Engineer: The target is an archaeal protein with a Phage-Barnase-EndoU-ColicinE5/D-RelE like nuclease 2 domain: MTYIFEITDKNKKKIHLTTERLKHIQRHPRMHDPIENIKDALKNPLTIRIEDDESVLYFYKEFKQMPQSERYLLVSVKYLKEEGFVVTSFFTNRITGETWKTK

The starting binder is a nanobody, numbered sequentially along its chain: QVQLQESGGGVVGPGGSLRLACAFSGRTIRDFEMAWFRQTPGEERDFVAAIIGSGGATSYGDFVEGRFTITRDNAKNTVNLQMNFLKPEDTADYYCAAYPLDVSAPDFWYWGQGTQVTVSS

This is the structural model for those sequences.
Amino acid sequence: MTYIFEITDKNKKKIHLTTERLKHIQRHPRMHDPIENIKDALKNPLTIRIEDDESVLYFYKEFKQMPQSERYLLVSVKYLKEEGFVVTSFFTNRITGETWKTK
Amino acid sequence: QVQLQESGGGVVGPGGSLRLACAFSGRTIRDFEMAWFRQTPGEERDFVAAIIGSGGATSYGDFVEGRFTITRDNAKNTVNLQMNFLKPEDTADYYCAAYPLDVSAPDFWYWGQGTQVTVSS
């Protein structure tokens, strides 16, 4: 397993992106060189959302210069014990899920 | 065993509509990013659309231009692609695909066998 980066997210957890997941992410439109945008969303998200799988968080970052159909970068992160892994990322038109709150 | 089965392909005139369906079995689609790709002979598979999560966050390829809508039904374990305003350029084999969200799982796509969409001029 080869890591592209390791970064601390807004929640003080180590987040990894692997080479394999980067290749998957790059199949999505406008995700040719996504690394800096992904890092930004993990550190400075607009909102963090959660759904039925409590081990997965969805980080959203607004890119106001993007068209409405692609306004938000979604970064999905799967957490194991003390660390997380970026699962997928793409630009999307809306924010979904329930607001996740940390104290 | 994971299996994907596409349906709904066919022949339609320009400007017409088709609704593709993908039946997913063996595991729940909640554990996957679900996607549609398309392919013409001699070309690589092109990304059409993807959907993740129960809330249905979506991404679309540039050529879609607002004409297609991907949806999922977690209870029925299905994914659909509504295709409107079809053009001859949309003629292709359409494939449903699933990519595991579990980072400990093998890193590969599960693929269906495809369904042909033909838009006659």

Where does it sit?

Analyst: Its CDR2 lies against target strand residues Y58, F90 and T92 and loop residues E51, D52 and R94. CDR3 meets target helix residues E20, R21, H24 and R27, plus F85 and V87. In CDR1, E33 hydrogen-bonds to target H24, H28 and T88. All structures and binding changes here are predictions, not measurements.

Engineer: Is the design with binder swaps G56D, A57H and L101S a poorer binder than the start?

Analyst: Yes, it is predicted to be poorer. In CDR2, H57 trades contact with target F90 for hydrogen bonds to target E51, Y60 and T96, while D56 brings a negative charge near E51. In CDR3, S101 largely gives up leucine's contact with target V87. Charge repulsion may contribute, but the swaps can't be separated here.

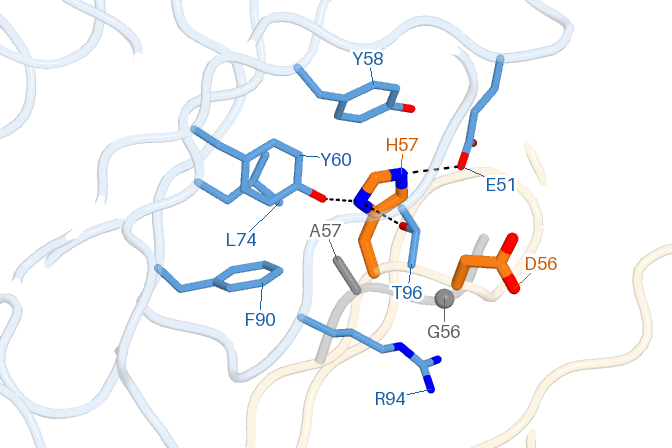
Close-up of A57H and G56D by target E51, Y58, Y60, L74, F90, R94 and T96, with old side chains gray, new ones orange and target residues blue. Dashes in these pictures mark polar contacts in a single prediction; the discussion ignores those that don't recur across predictions.

Engineer: I'm tempted to drop Y99T from the panel. Would that mean missing a better binder?

Analyst: No, drop it; predicted binding declines. The CDR3 tyrosine rests against target R21 and H24, and threonine seems too short to reach them properly. The start remains the running best.

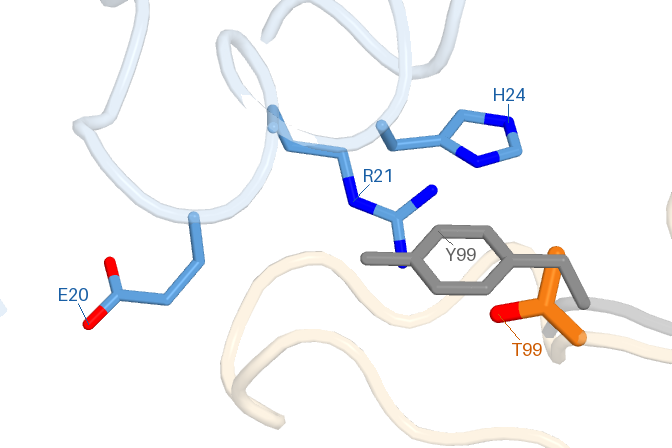
Close-up of Y99T with target E20, R21 and H24.

Engineer: Judge A57V: does binding drop?

Analyst: No, predicted binding climbs. Alanine touches target F90, whereas valine also reaches L74, T92 and T96. A compact, branched hydrocarbon probably fills spare room without displacing CDR2. This becomes the running best, and A57V carries forward.

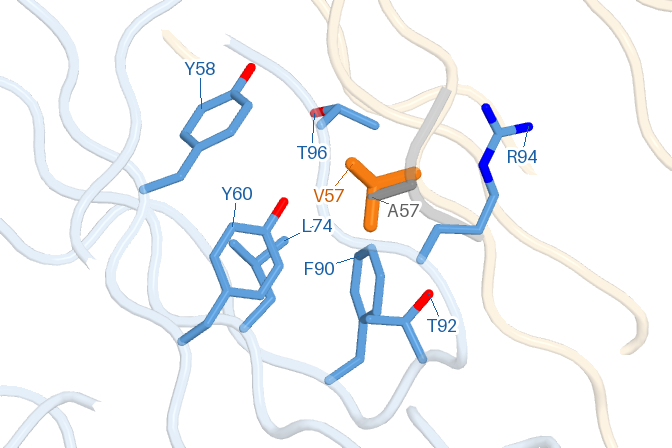
Close-up of A57V with target Y58, Y60, L74, F90, T92, R94 and T96.

Engineer: With G53H, is binding tightened or loosened?

Analyst: Greatly loosened, by the look of the prediction. Glycine only skims target E51 and Y58. Histidine gains a hydrogen bond to Y58, but backbone hydrogen bonds from binder S54 to target E51 and binder G55 to target R94 disappear. The ring likely pushes CDR2 out of position.

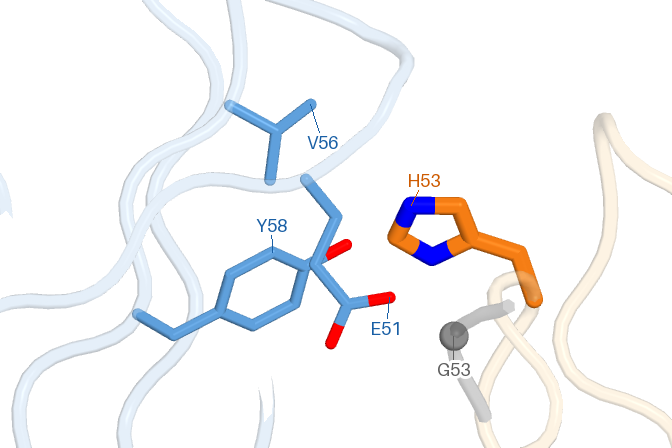
Close-up of G53H with target E51, V56 and Y58.

Engineer: Predict the effect of G56T on complex formation.

Analyst: It is predicted to be disfavoured. Threonine hydrogen-bonds to target T96, but glycine's backbone bond to target R94 goes, as do those from neighbouring G55 to target E51 and R94. This turn may need a backbone shape that glycine adopts more easily.

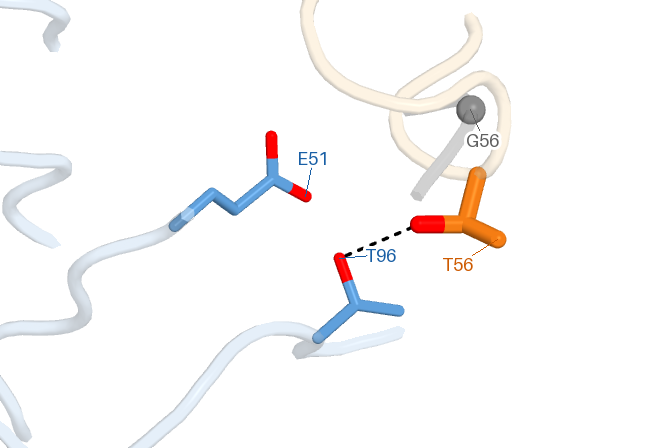
Close-up of G56T with target E51 and T96.

Engineer: Does the nanobody bind better with T58Q?

Analyst: No, about the same in the prediction. This CDR2 position hydrogen-bonds to target T92 through its backbone, which glutamine does equally well. The running best keeps threonine.

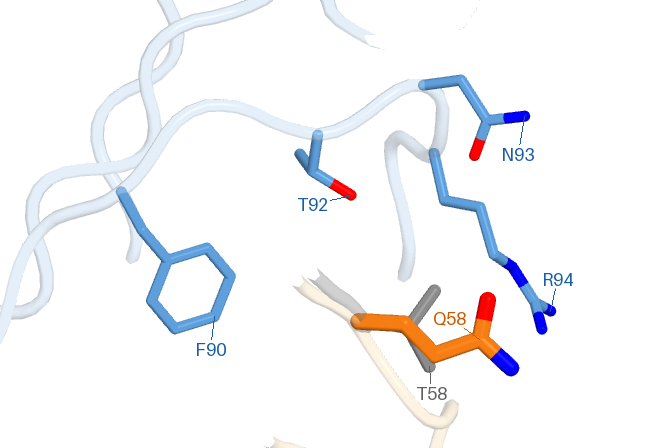
Close-up of T58Q with target F90, T92, N93 and R94.

Engineer: Is the design with G55V, T58S and D102I poorer than the running best?

Analyst: Yes, it is computed to be poorer. V55 leans on target E51 and Y58 and bonds to T96, but loses glycine's backbone bonds to E51 and R94. S58 keeps the bond to target T92, and I102 in CDR3 makes a backbone bond to target R21. I suspect the altered turn, though no swap is isolated.

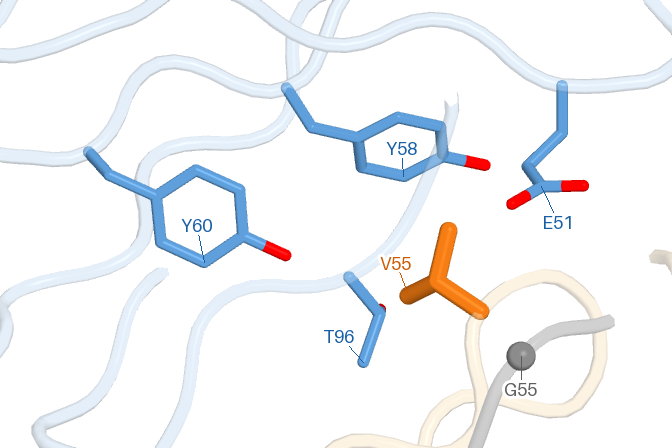
Close-up of G55V with target E51, Y58, Y60 and T96.

Engineer: If I drop L101S alone from the panel, do I miss a better binder?

Analyst: No, it is expected to bind about the same. Serine only grazes target V87, so leucine's contact there seems to matter little. That suggests the CDR2 swaps account for the decline in the earlier design containing L101S. Leucine stays.

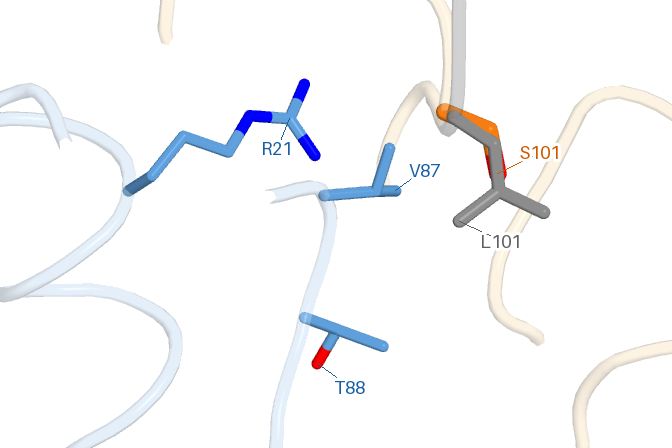
Close-up of L101S with target R21, V87 and T88.

Engineer: Judge Y99K: does binding drop?

Analyst: Yes, predicted binding drops sharply. Lysine keeps tyrosine's contact with target H24 but loses R21. Placing a positive charge near that arginine could explain the size of the loss.

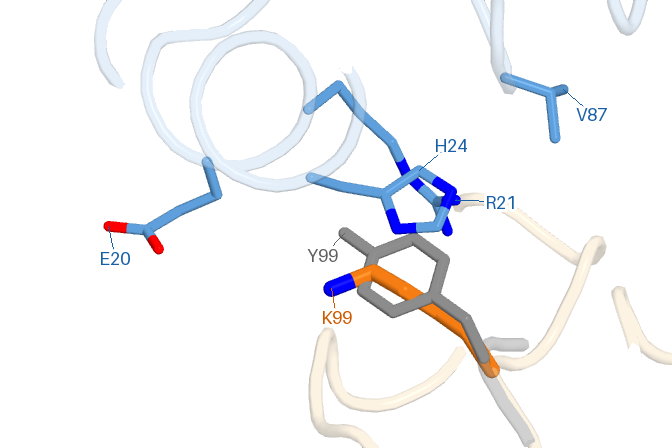
Close-up of Y99K with target E20, R21, H24 and V87.

Engineer: With Y99Q, is binding tightened or loosened?

Analyst: Seemingly neither, in the model. Glutamine also loses target R21, but touches H24 and hydrogen-bonds to it. So the ring appears dispensable if its replacement is neutral and long enough to engage H24. The running best keeps tyrosine.

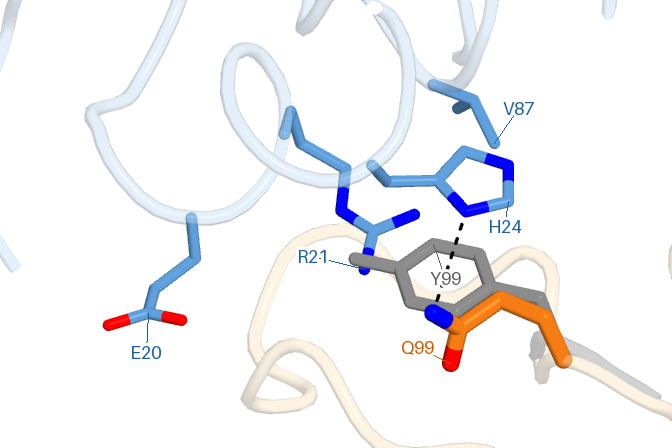
Close-up of Y99Q with target E20, R21, H24 and V87.

Engineer: What do you predict for complex formation with E33T, G56Q and D107N?

Analyst: It is predicted to be strongly disfavoured. T33 loses glutamate's hydrogen bonds to target H24, H28 and T88. Q56 bonds to target R94, but binder G55 no longer does. N107 removes a negative charge beside target E20. The lost glutamate network is a plausible cause, though the CDR2 change may contribute too.

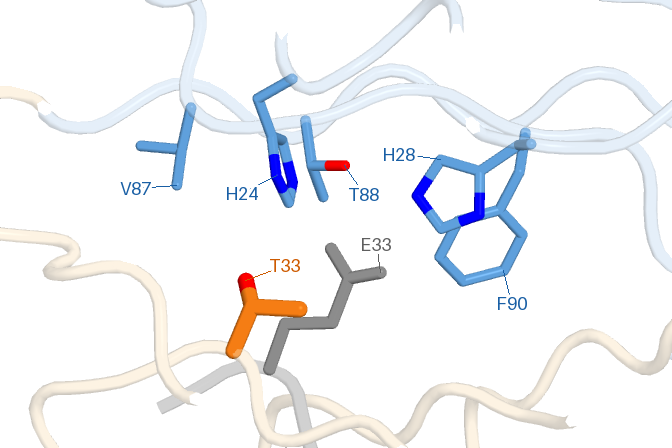
Close-up of E33T with target H24, H28, V87, T88 and F90.

Engineer: Does the nanobody bind better with D107L?

Analyst: Yes, better, according to the prediction. The CDR3 aspartate sits close to the like-charged target E20. Leucine lies against both E20 and R21, probably relieving repulsion while covering their hydrocarbon stems. The running best now carries A57V and D107L.

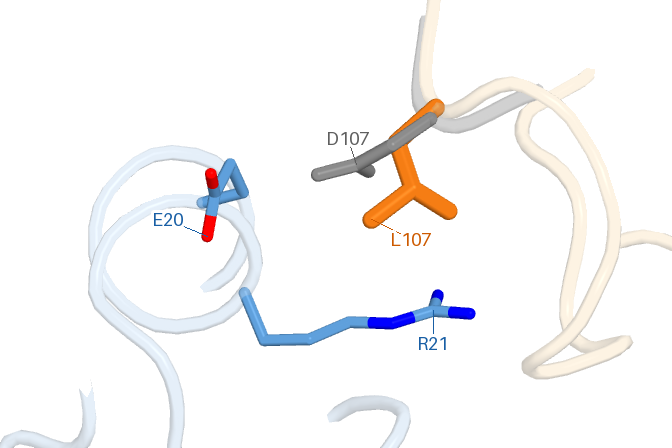
Close-up of D107L with target E20 and R21.

Engineer: Is the design with G55Y, G56S and L101P a poorer binder?

Analyst: Yes, far poorer in the prediction. Y55 touches target E51, T96 and G97 and hydrogen-bonds to D52, but forfeits the backbone bonds to E51 and R94. S56 keeps its own bond to R94, while P101 loses target V87 and T88. Either a distorted CDR2 turn or a stiffened CDR3 could be responsible.

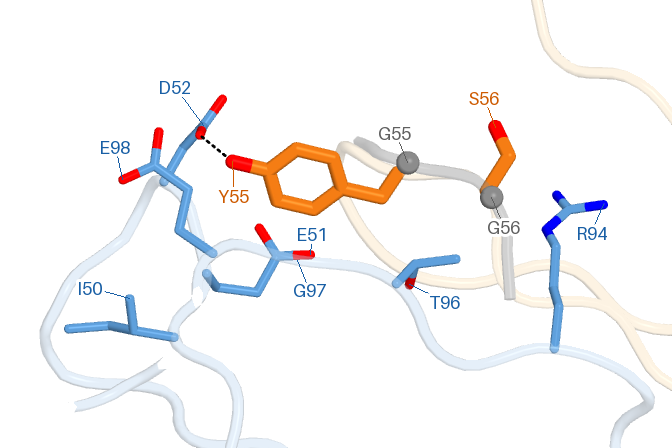
Close-up of G55Y and G56S with target I50, E51, D52, R94, T96, G97 and E98.

Engineer: I'm tempted to drop S54L. Would I miss a better binder?

Analyst: No, modelled binding is about the same. Leucine replaces serine's hydrogen bond to target D52 with simple contact, and the backbone bond to target E51 survives. Binder R30 also gains a salt bridge to D52, which may compensate. Serine stays.

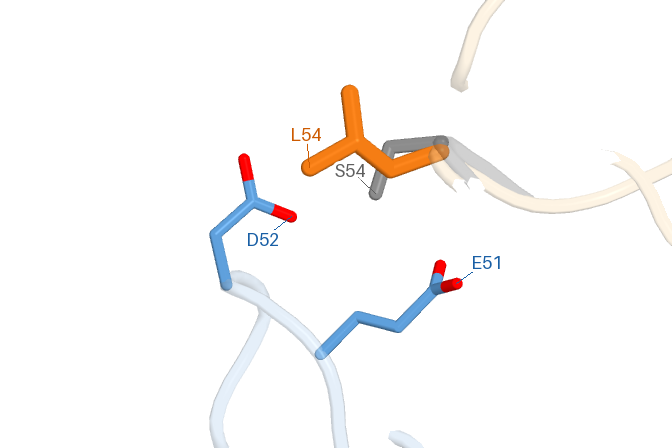
Close-up of S54L with target E51 and D52.

Engineer: Judge P100E: does binding drop?

Analyst: No, predicted binding holds steady. Both residues hydrogen-bond to target R21 through the CDR3 backbone, and glutamate's side chain finds no partner on the target. The running best is unchanged.

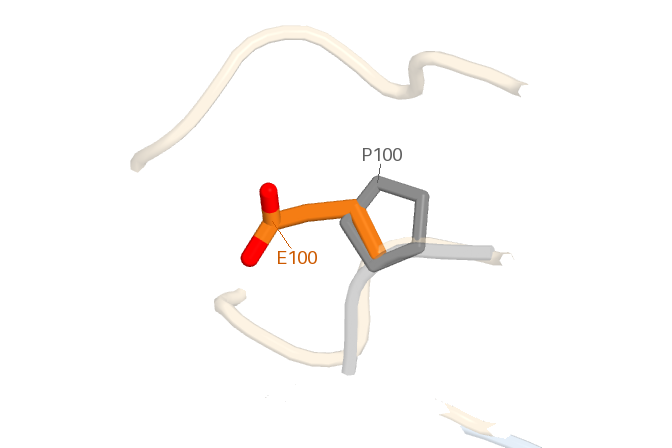
Close-up of P100E, with no target residue near enough to be drawn.

Engineer: With D102E, S104G and W109D, is binding tightened or loosened?

Analyst: Tightened, going by the prediction. Tryptophan rests on target H24 and R27, whereas D109 forms a salt bridge with R27. E102 keeps the backbone bond to target R21, and position 104 has no lasting contact either way. Nearby, binder F37 now meets R27 and Y99 hydrogen-bonds to R21. The charge pairing is an appealing explanation, but it isn't isolated. All three CDR3 swaps join the running best.

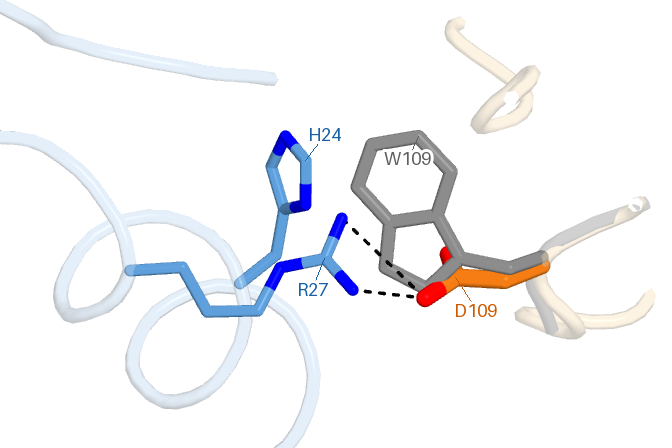
Close-up of W109D with target H24 and R27.

Engineer: Predict how G55S, P100Y and L101I affect complex formation.

Analyst: It is predicted to be heavily disfavoured. S55 touches target E51 and Y58 but loses the backbone bonds to E51 and R94, and binder S54 loses its backbone bond to E51 as well. Y100 retains the bond to target R21, and I101 keeps target V87 but not T88. The turn again looks the likeliest cause, although the CDR3 swaps may share the blame.

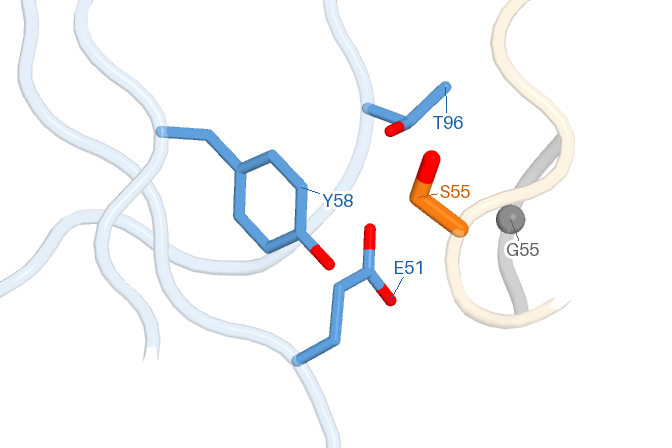
Close-up of G55S with target E51, Y58 and T96.

Engineer: Does the nanobody bind better with S54N, V57F and S59V?

Analyst: No, it is predicted to be much worse. N54 bonds to target D52 instead of E51. F57 gains target Y60 but loses Y58 and T92, while V59 adds target P29 to its F90 contact. Binder I52 also leaves target L74, and G55 loses its bond to E51. Together the swaps seem to unseat CDR2.

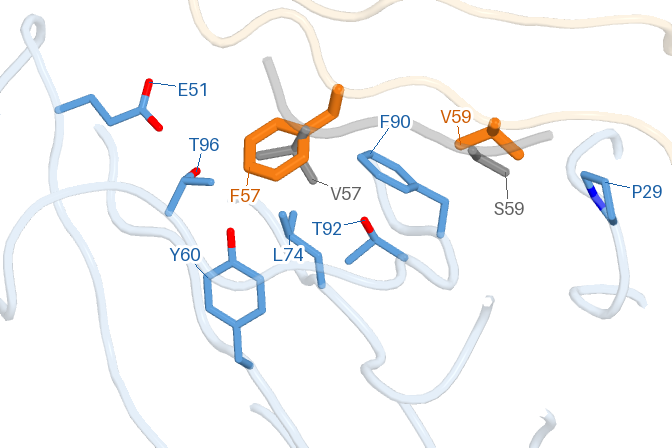
Close-up of V57F and S59V with target P29, E51, Y60, L74, F90, T92 and T96.

Engineer: Is the V57Y design poorer than the running best?

Analyst: Yes, poorer in the model. Tyrosine hydrogen-bonds to target E51 and the T96 backbone, but gives up valine's contacts with F90 and T92. Binder G55 loses its backbone bonds, and I52 parts from target L74. The ring is probably too large to fit without shifting the loop.

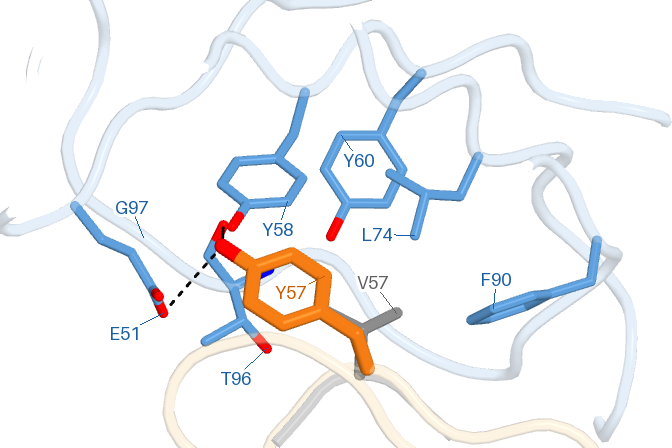
Close-up of V57Y with target E51, Y58, Y60, L74, F90, T96 and G97.

Engineer: Which design is best overall?

Analyst: The one with A57V, D102E, S104G, D107L and W109D. It is predicted to bind far better than the start, with a confidently modelled interface. Its sequence is: QVQLQESGGGVVGPGGSLRLACAFSGRTIRDFEMAWFRQTPGEERDFVAAIIGSGGVTSYGDFVEGRFTITRDNAKNTVNLQMNFLKPEDTADYYCAAYPLEVGAPLFDYWGQGTQVTVSS

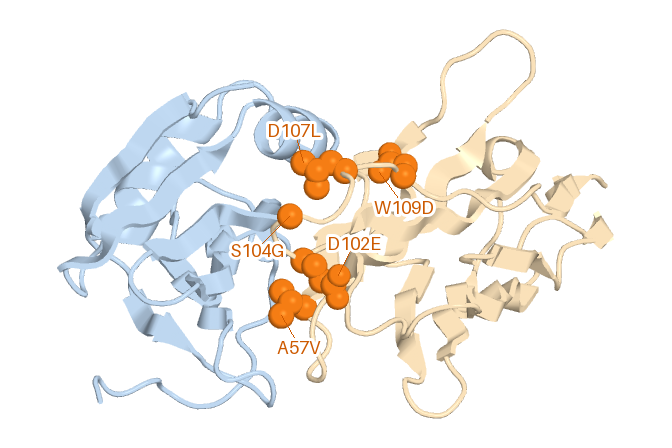
The whole final complex, with the target pale blue, the binder pale orange and side chains that differ from the start as orange spheres.

Engineer: So what does this target want from a binder?

Analyst: In CDR2, the predictions favour a compact hydrophobic residue at 57, with valine joining I52 against target Y58, L74 and F90. They favour glycines at 53, 55 and 56, which seem to preserve backbone bonds to target E51 and R94, though 55 only ever changes alongside other swaps.

Along the target helix, they favour leucine over aspartate at binder 107, beside E20, and a neutral residue that reaches H24 at 99, such as tyrosine or glutamine. Aspartate at 109 facing target R27, and E33 bonding to target H24, H28 and T88, also look worth keeping, but that evidence comes from combined swaps. Binder positions 54, 58, 100 and 101 each tolerate a single swap.

The predictions argue against rings at 53 or 57, lysine or threonine at 99, and gaining side-chain contacts at the expense of the CDR2 backbone's hydrogen bonds.